Minibinder variants against 7,8-dihydroneopterin aldolase

The target is 7,8-dihydroneopterin aldolase from Pseudomonadota.

Target sequence: MMQDSFHDCYRLLVQDVEIDCFLGVYEHEQARKRPIVVEVEMYVPHATKISRRDELAETVNYERVVETIERVVGDRRFKLVETLCGELADEIARLPGLRALKVSVTKPQPLPRAKAVRVEVWRHP

Starting binder: MWDEEVIIITVTLEDGKSTRRTTYIFLVRDKDGNLIRVVIVIDEDVNGNEVVRAWVFPADDPNVHNVAGMEPPELTDYQKSLVAEMMADI

Here is the predicted structure of the unmutated complex.
């Protein structure tokens, strides 16, 4: 399974970030924002058996993750969900200390008979 | 073992016959060191039956994201072993 090698990590999950985005190949999708859902899963190595000092400098700052999502999406226009997802992954991967990163973007109701399309991108910075 | 990235695309359907299509796009190095894309599509029906199809492309092939209308190729023995290795990671 893709996550089997992370025994020495903790997982930080930024879940269900809802944001409006211009996303899709059709003219109406480029003209009007639609809601999408972003999820970011980060695997951060434990410092070897160090005691926790309860300090922000000791951990990945999830507020930076949400800010990054908002900045990348902005008022930009994206055709492909894969492109948005990849750019999010690249920008979030710039945070120090990640063993692995998975970014997921869900576009609900992309077509009348499709409930959702979801793209997930892994990075191993 | 992935070299640089895995892209997973899941389409959830509301038609009562098919439920899900999952496309895995792996970026890996082959035995000669060349970057390639291994694309595995798994179609699932309402009874839980799965149909698996696979393609292998050079890493920069424009068809990597557009296999839906393509017939899967006849893979070499090495390519089949690579697909099997990727399937084990799914």

All structures and binding outcomes here are computed, not measured.

Candidate 1. From what the model says, L13→F with E14→G likely enhances binding. On the binder's first strand, F13 rests against target A114, which leucine only grazed. G14 keeps the backbone hydrogen bond to target R113 but gives up packing against target K115. Elsewhere, binder H65 gains a hydrogen bond to target E82, while binder E5 and V6 lose their bonds to target R123 and W122. Neither mutation can be credited alone, and both enter the incumbent, the best design so far.

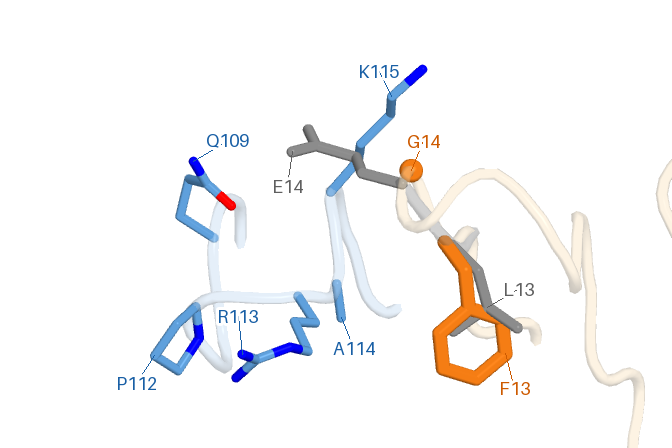
L13→F and E14→G near target R113, A114 and K115, with old side chains gray, new ones orange and target residues blue. Throughout, dashed lines are the polar contacts of just the one model drawn; the text counts only contacts that most of the models share.

Candidate 2. Predicted engagement of the target by the H65→R variant persists essentially unchanged. This binder loop residue still lies against target E82, with a salt bridge replacing the hydrogen bond. Arginine complements the carboxylate, but the charge pair brings no evident advantage, and H65 stays.

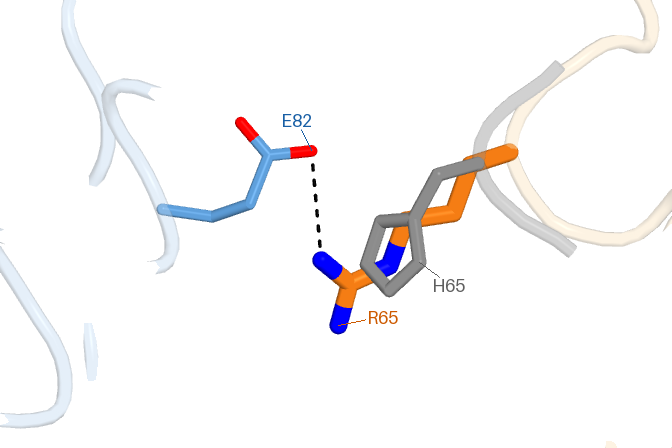
H65→R beside target E82.

Candidate 3. For the variant with W2→F and I90→V, the computed affinity holds steady. Neither aromatic residue at binder loop position 2 makes a lasting contact in this pose, and shortening the last residue removes only a faint touch on target M1. The incumbent is unchanged.

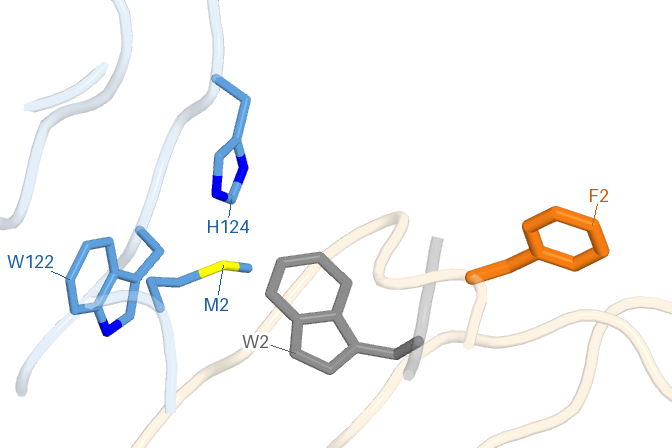
W2→F near target M2, W122 and H124.

Candidate 4. In this binder, G14→W sharply reduces predicted binding. G14 makes a backbone hydrogen bond to target R113, whereas the variant cannot be placed reliably on the target. The indole may be too bulky for this end of the strand, though there are no dependable contacts to confirm it. G14 stays.

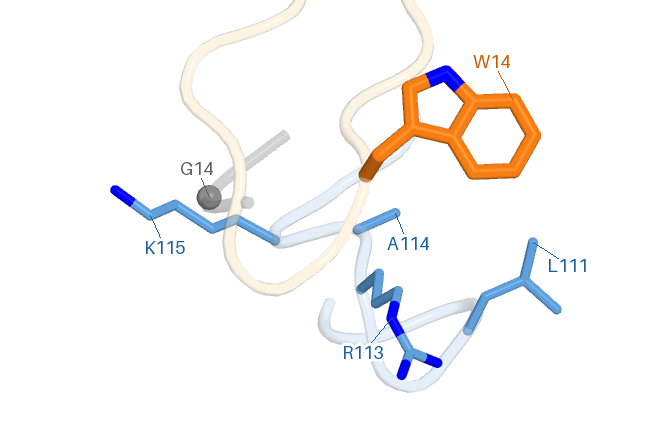
G14→W superimposed on the incumbent's pose, near target L111, R113, A114 and K115.

Candidate 5. According to the model, I7→R with I90→M likely diminishes binding greatly. In the incumbent, strand residue I7 sits against target V121, while I90 only brushes target M1. The variant yields no trustworthy arrangement of the two chains. Putting a charge into a hydrophobic contact is the likelier cause, but the mutations are not separated, and both are dropped.

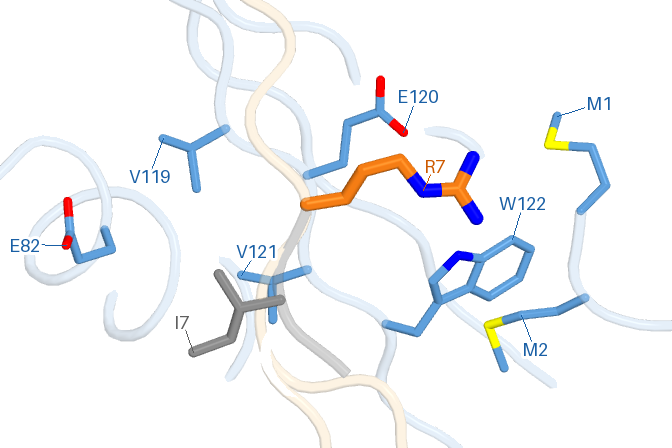
I7→R superimposed on the incumbent's pose, near target E82, V119 and V121.

Candidate 6. With V6→I and S81→A, modelled engagement of the target stays about level. Binder V6 leans on target M2, whereas I6 contacts target M1 and W122 and restores the backbone hydrogen bond to W122. Position 81, in the binder's helix, has no stable contact in either form. The added contacts bring no clear benefit here, and neither mutation is kept.

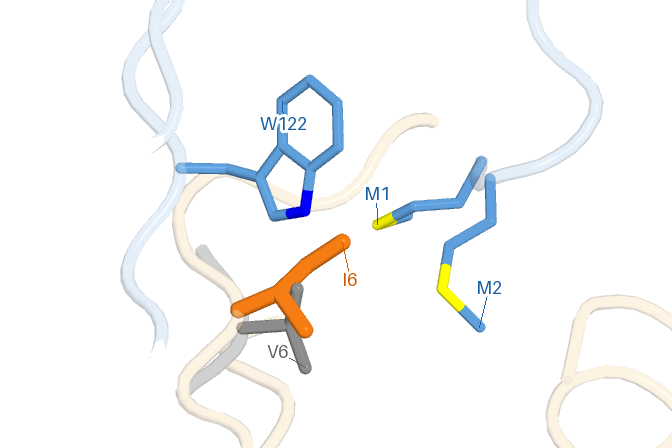
V6→I near target M1, M2 and W122.

Candidate 7. For the variant with T12→D and H65→E, the predicted affinity holds steady. D12 preserves the backbone hydrogen bonds to target K115 and A116 but loses the packing against K115. E65 no longer bonds to target E82, as might be expected of two acids, and only skims target L80. The loop contact appears dispensable, and the incumbent stands.

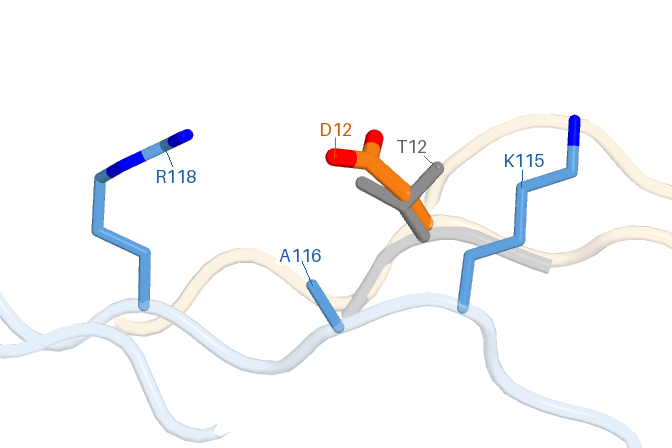
T12→D near target K115, A116 and R118.

Candidate 8. In this binder, T12→D with D89→A reduces computed binding. D12 again keeps its backbone bonds without packing against target K115, and helix position 89 trades a marginal contact with target M1 for others with M2 and Q3. Binder E5 regains its salt bridge to target R123, and binder T10 meets target R118, but binder R20 also approaches R118. That repulsion may contribute. Since candidate 7 tolerates D12, aspartate alone is hard to blame. Both mutations are dropped.

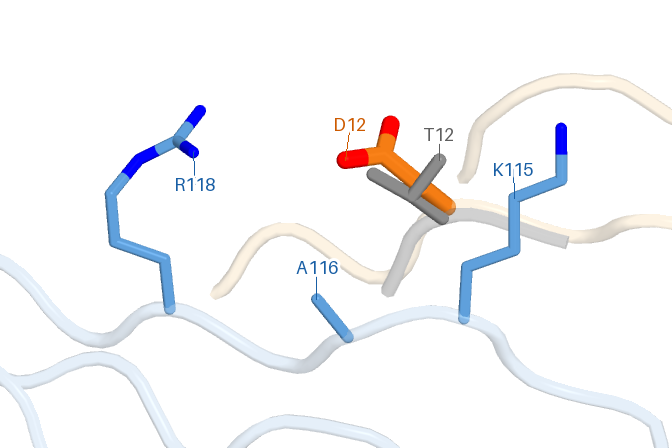
T12→D alongside target K115, A116 and R118.

Candidate 9. From what the model says, I8→H likely enhances binding by a wide margin. This strand position keeps its backbone hydrogen bond to target E120 and now also packs against it, plausibly because a polar ring suits an acidic neighbor. Binder W2 gains contacts with target R123 and P125, and binder D3 with P125. Meanwhile binder T12 loses its packing against target K115, and binder G14 and H65 lose their hydrogen bonds to target R113 and E82. The gain may therefore reflect a broader shift in fit. H8 joins the incumbent.

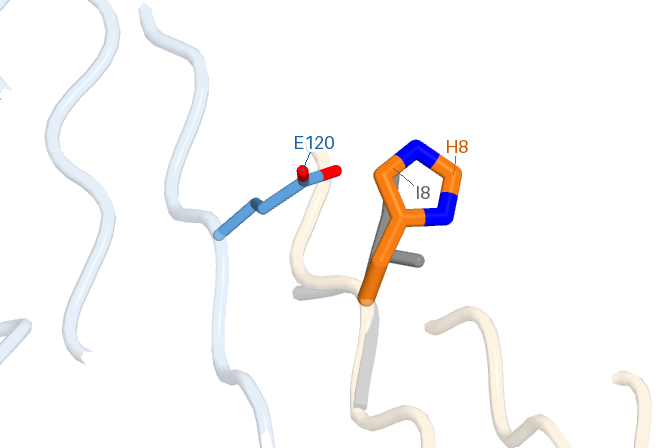
I8→H beside target E120.

Candidate 10. Predicted engagement of the target by the V6→L variant wanes steeply. In the incumbent, V6 both lies against target W122 and hydrogen-bonds to its backbone. L6 does neither, only grazing target E120 and V121, and binder W2 loses target R123 through P125. New bonds from binder H8 and D15 to target E120 and R113 do not compensate. Leucine lacks valine's strand-favoring β-branch, which may explain the loss. V6 stays.

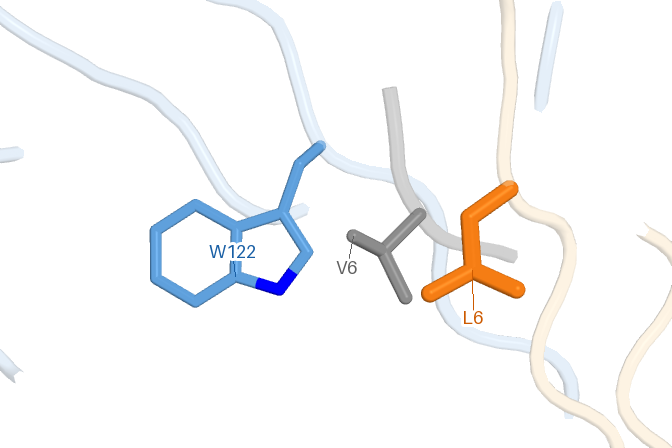
V6→L beside target W122.

Candidate 11. For the variant with V6→I and V11→I, the expected affinity is about the same. I6 retains the backbone bond to target W122, though not the packing, and I11 meets target V117 as valine does. A salt bridge from binder R20 to target E120 disappears. Both strand positions seem to tolerate a larger β-branched residue, but the incumbent remains.

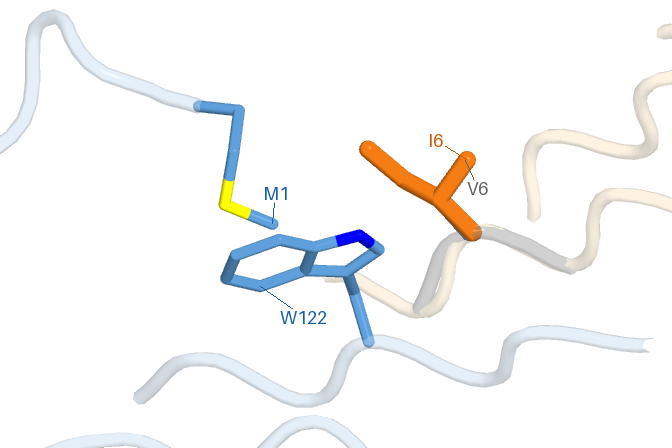
V6→I near target M1 and W122.

Candidate 12. In this binder, D3→P with V6→I boosts predicted binding. I6 keeps both the backbone bond and the packing with target W122. In the loop, D3's contact with target P125 gives way to a light touch of P3 on target H124, and binder W2 leaves target R123 through P125. These contacts do not explain the gain. Proline might stiffen the loop, but it is never tested alone. Both mutations carry forward.

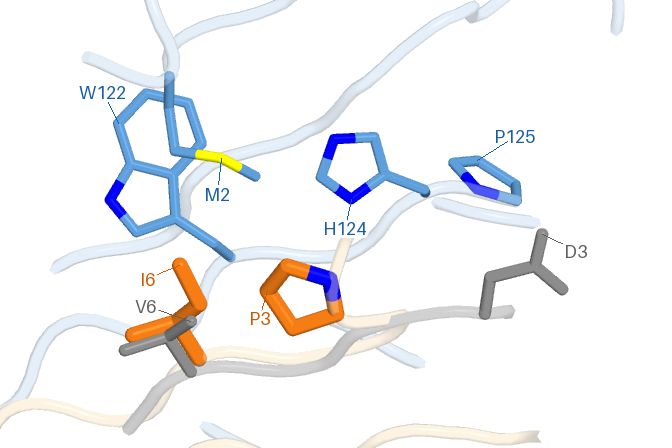
V6→I and D3→P near target M2, W122, H124 and P125.

Candidate 13. The model indicates that E4→L, H8→Y and I9→H together likely diminish binding severely. All three lie on the first strand. L4 loses the backbone hydrogen bond to target H124, while Y8 keeps histidine's contacts with target E120. H9 retains contact with target E82 and V119, adding a hydrogen bond to E82 and packing against target V117. The lost backbone bond or a polar ring beside two valines could be responsible. None is kept.

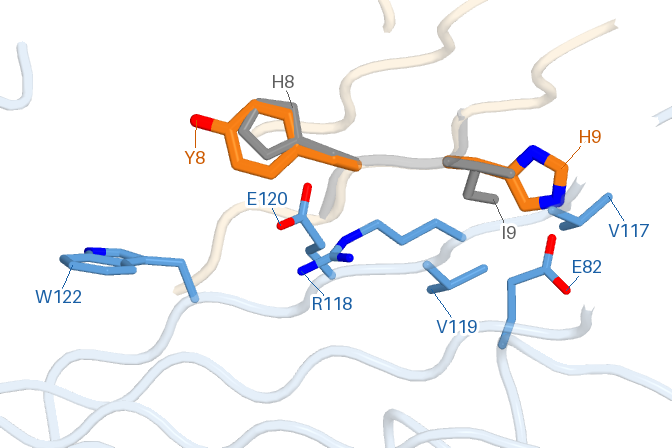
I9→H and H8→Y near target E82, V117, V119 and E120.

Candidate 14. Computed engagement of the target by the T10→W variant wanes. The backbone bond to target R118 survives, and the indole adds packing against target R118 and E120, so lost contacts are not the explanation. Small, β-branched threonine may suit the strand and its charged neighbors better. T10 stays.

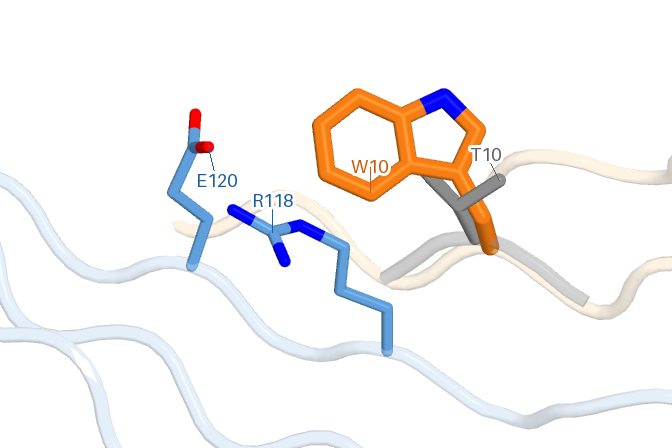
T10→W near target R118 and E120.

Candidate 15. For the variant with H8→I, T12→D and F13→L, the predicted affinity improves. D12 keeps its backbone bonds and packs against both target K115 and A116, where threonine packed against K115 only. L13 preserves the contact with target A114. I8 keeps just the backbone bond to target E120, and binder V11 loosens from target V117. An acid near lysine may help, but no salt bridge appears and earlier D12 candidates show no gain. With the once favorable H8 also reversed, the benefit seems to depend on context. All three enter the incumbent.

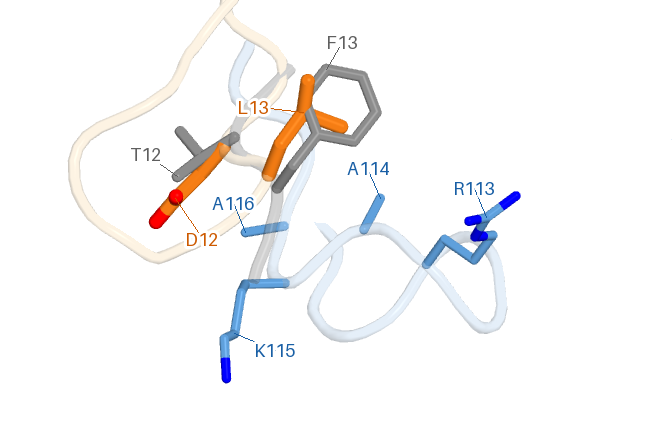
T12→D and F13→L near target R113, A114, K115 and A116.

Candidate 16. In this binder, V11→L does not appreciably alter modelled binding. V11 only skims target A114, A116 and V117, while the longer leucine settles against A114. This strand position seems to accept several aliphatic shapes, and V11 stays.

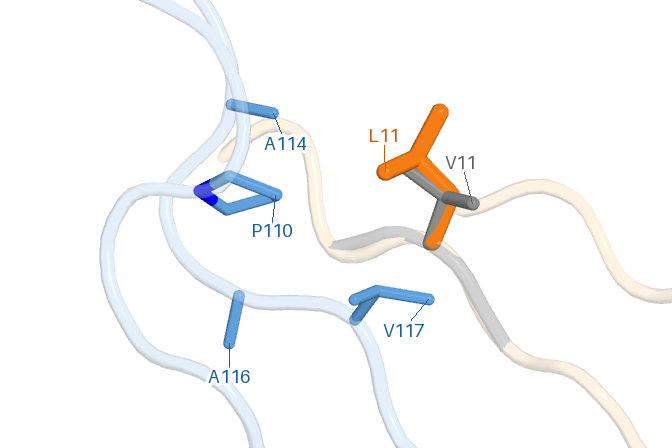
V11→L near target P110, A114, A116 and V117.

Candidate 17. From what the model says, I6→V with I7→H likely diminishes binding a great deal. V6 keeps both interactions with target W122, and H7 still meets target V121. Binder E5 loses its packing against V121, while binder V11 regains target V117. Because valine serves at position 6 in earlier incumbents, suspicion falls on polar histidine facing a hydrophobic partner. Both mutations are dropped.

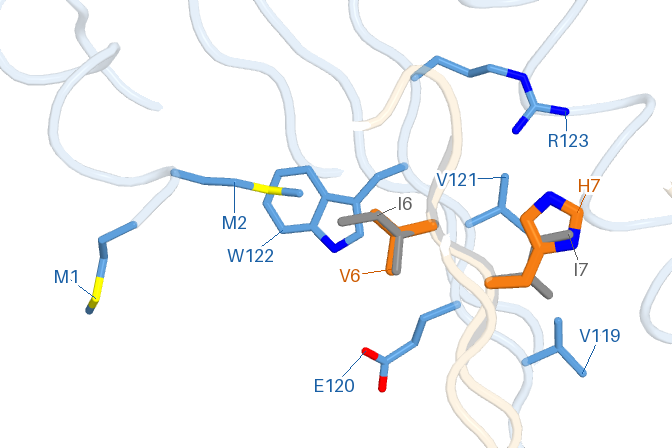
I6→V and I7→H near target V119, V121 and W122.

Candidate 18. With E5→R and D12→L, predicted engagement of the target falls sharply. R5 replaces the salt bridge to target R123 with adjacent positive charges and no longer lies against target V121. L12 keeps the backbone bonds to target K115 and A116 but not the packing, and binder L13 loses target A114. New contacts from binder W2, I8 and I9 to target H124, E120 and E82 do not offset this. Repulsion and looser packing may both contribute, and the incumbent stands.

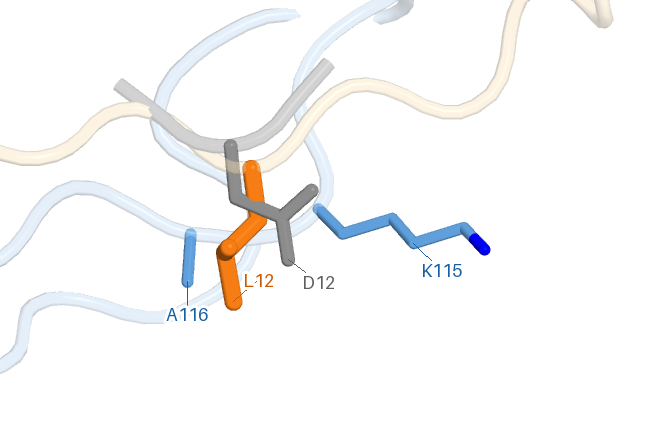
D12→L near target K115 and A116.

The best design overall is candidate 15, which differs from the start by D3→P, V6→I, T12→D and E14→G. It is predicted to bind far better than the start, with a confidently modelled interface.

Final binder: MWPEEIIIITVDLGDGKSTRRTTYIFLVRDKDGNLIRVVIVIDEDVNGNEVVRAWVFPADDPNVHNVAGMEPPELTDYQKSLVAEMMADI

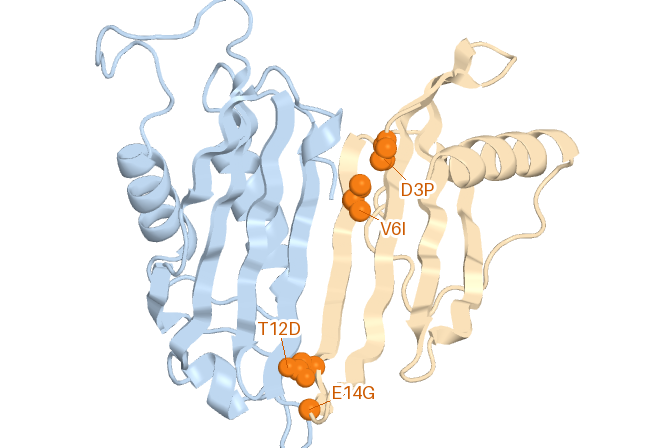
The final complex, with the target pale blue, the binder pale orange and side chains that differ from the start as orange spheres.

The predictions favor a binder whose first strand pairs with the target strand running from K115 to H124. Binder positions 6, 8, 10 and 12 supply backbone hydrogen bonds to target W122, E120, R118 and K115/A116, respectively. Position 6 favors β-branched isoleucine or valine, and position 10 threonine over tryptophan. Depending on the surrounding sequence, position 8 takes histidine or isoleucine, and position 12 threonine or aspartate.

Among the other side chains, the models favor isoleucines at binder positions 7 and 9 against target V121 and V119, an aliphatic residue at 11, leucine or phenylalanine at 13 against target A114, and glutamate at 5 opposite target R123. Binder P3 and G14 flank this stretch, though neither is tested in isolation.

The clearest predicted liabilities in the binder are leucine at 6 and tryptophan at 10 or 14. Combined mutations also argue against polar or charged residues at 7 and 9, and against a positive charge at 5. Extra contacts alone do not reliably improve predicted binding.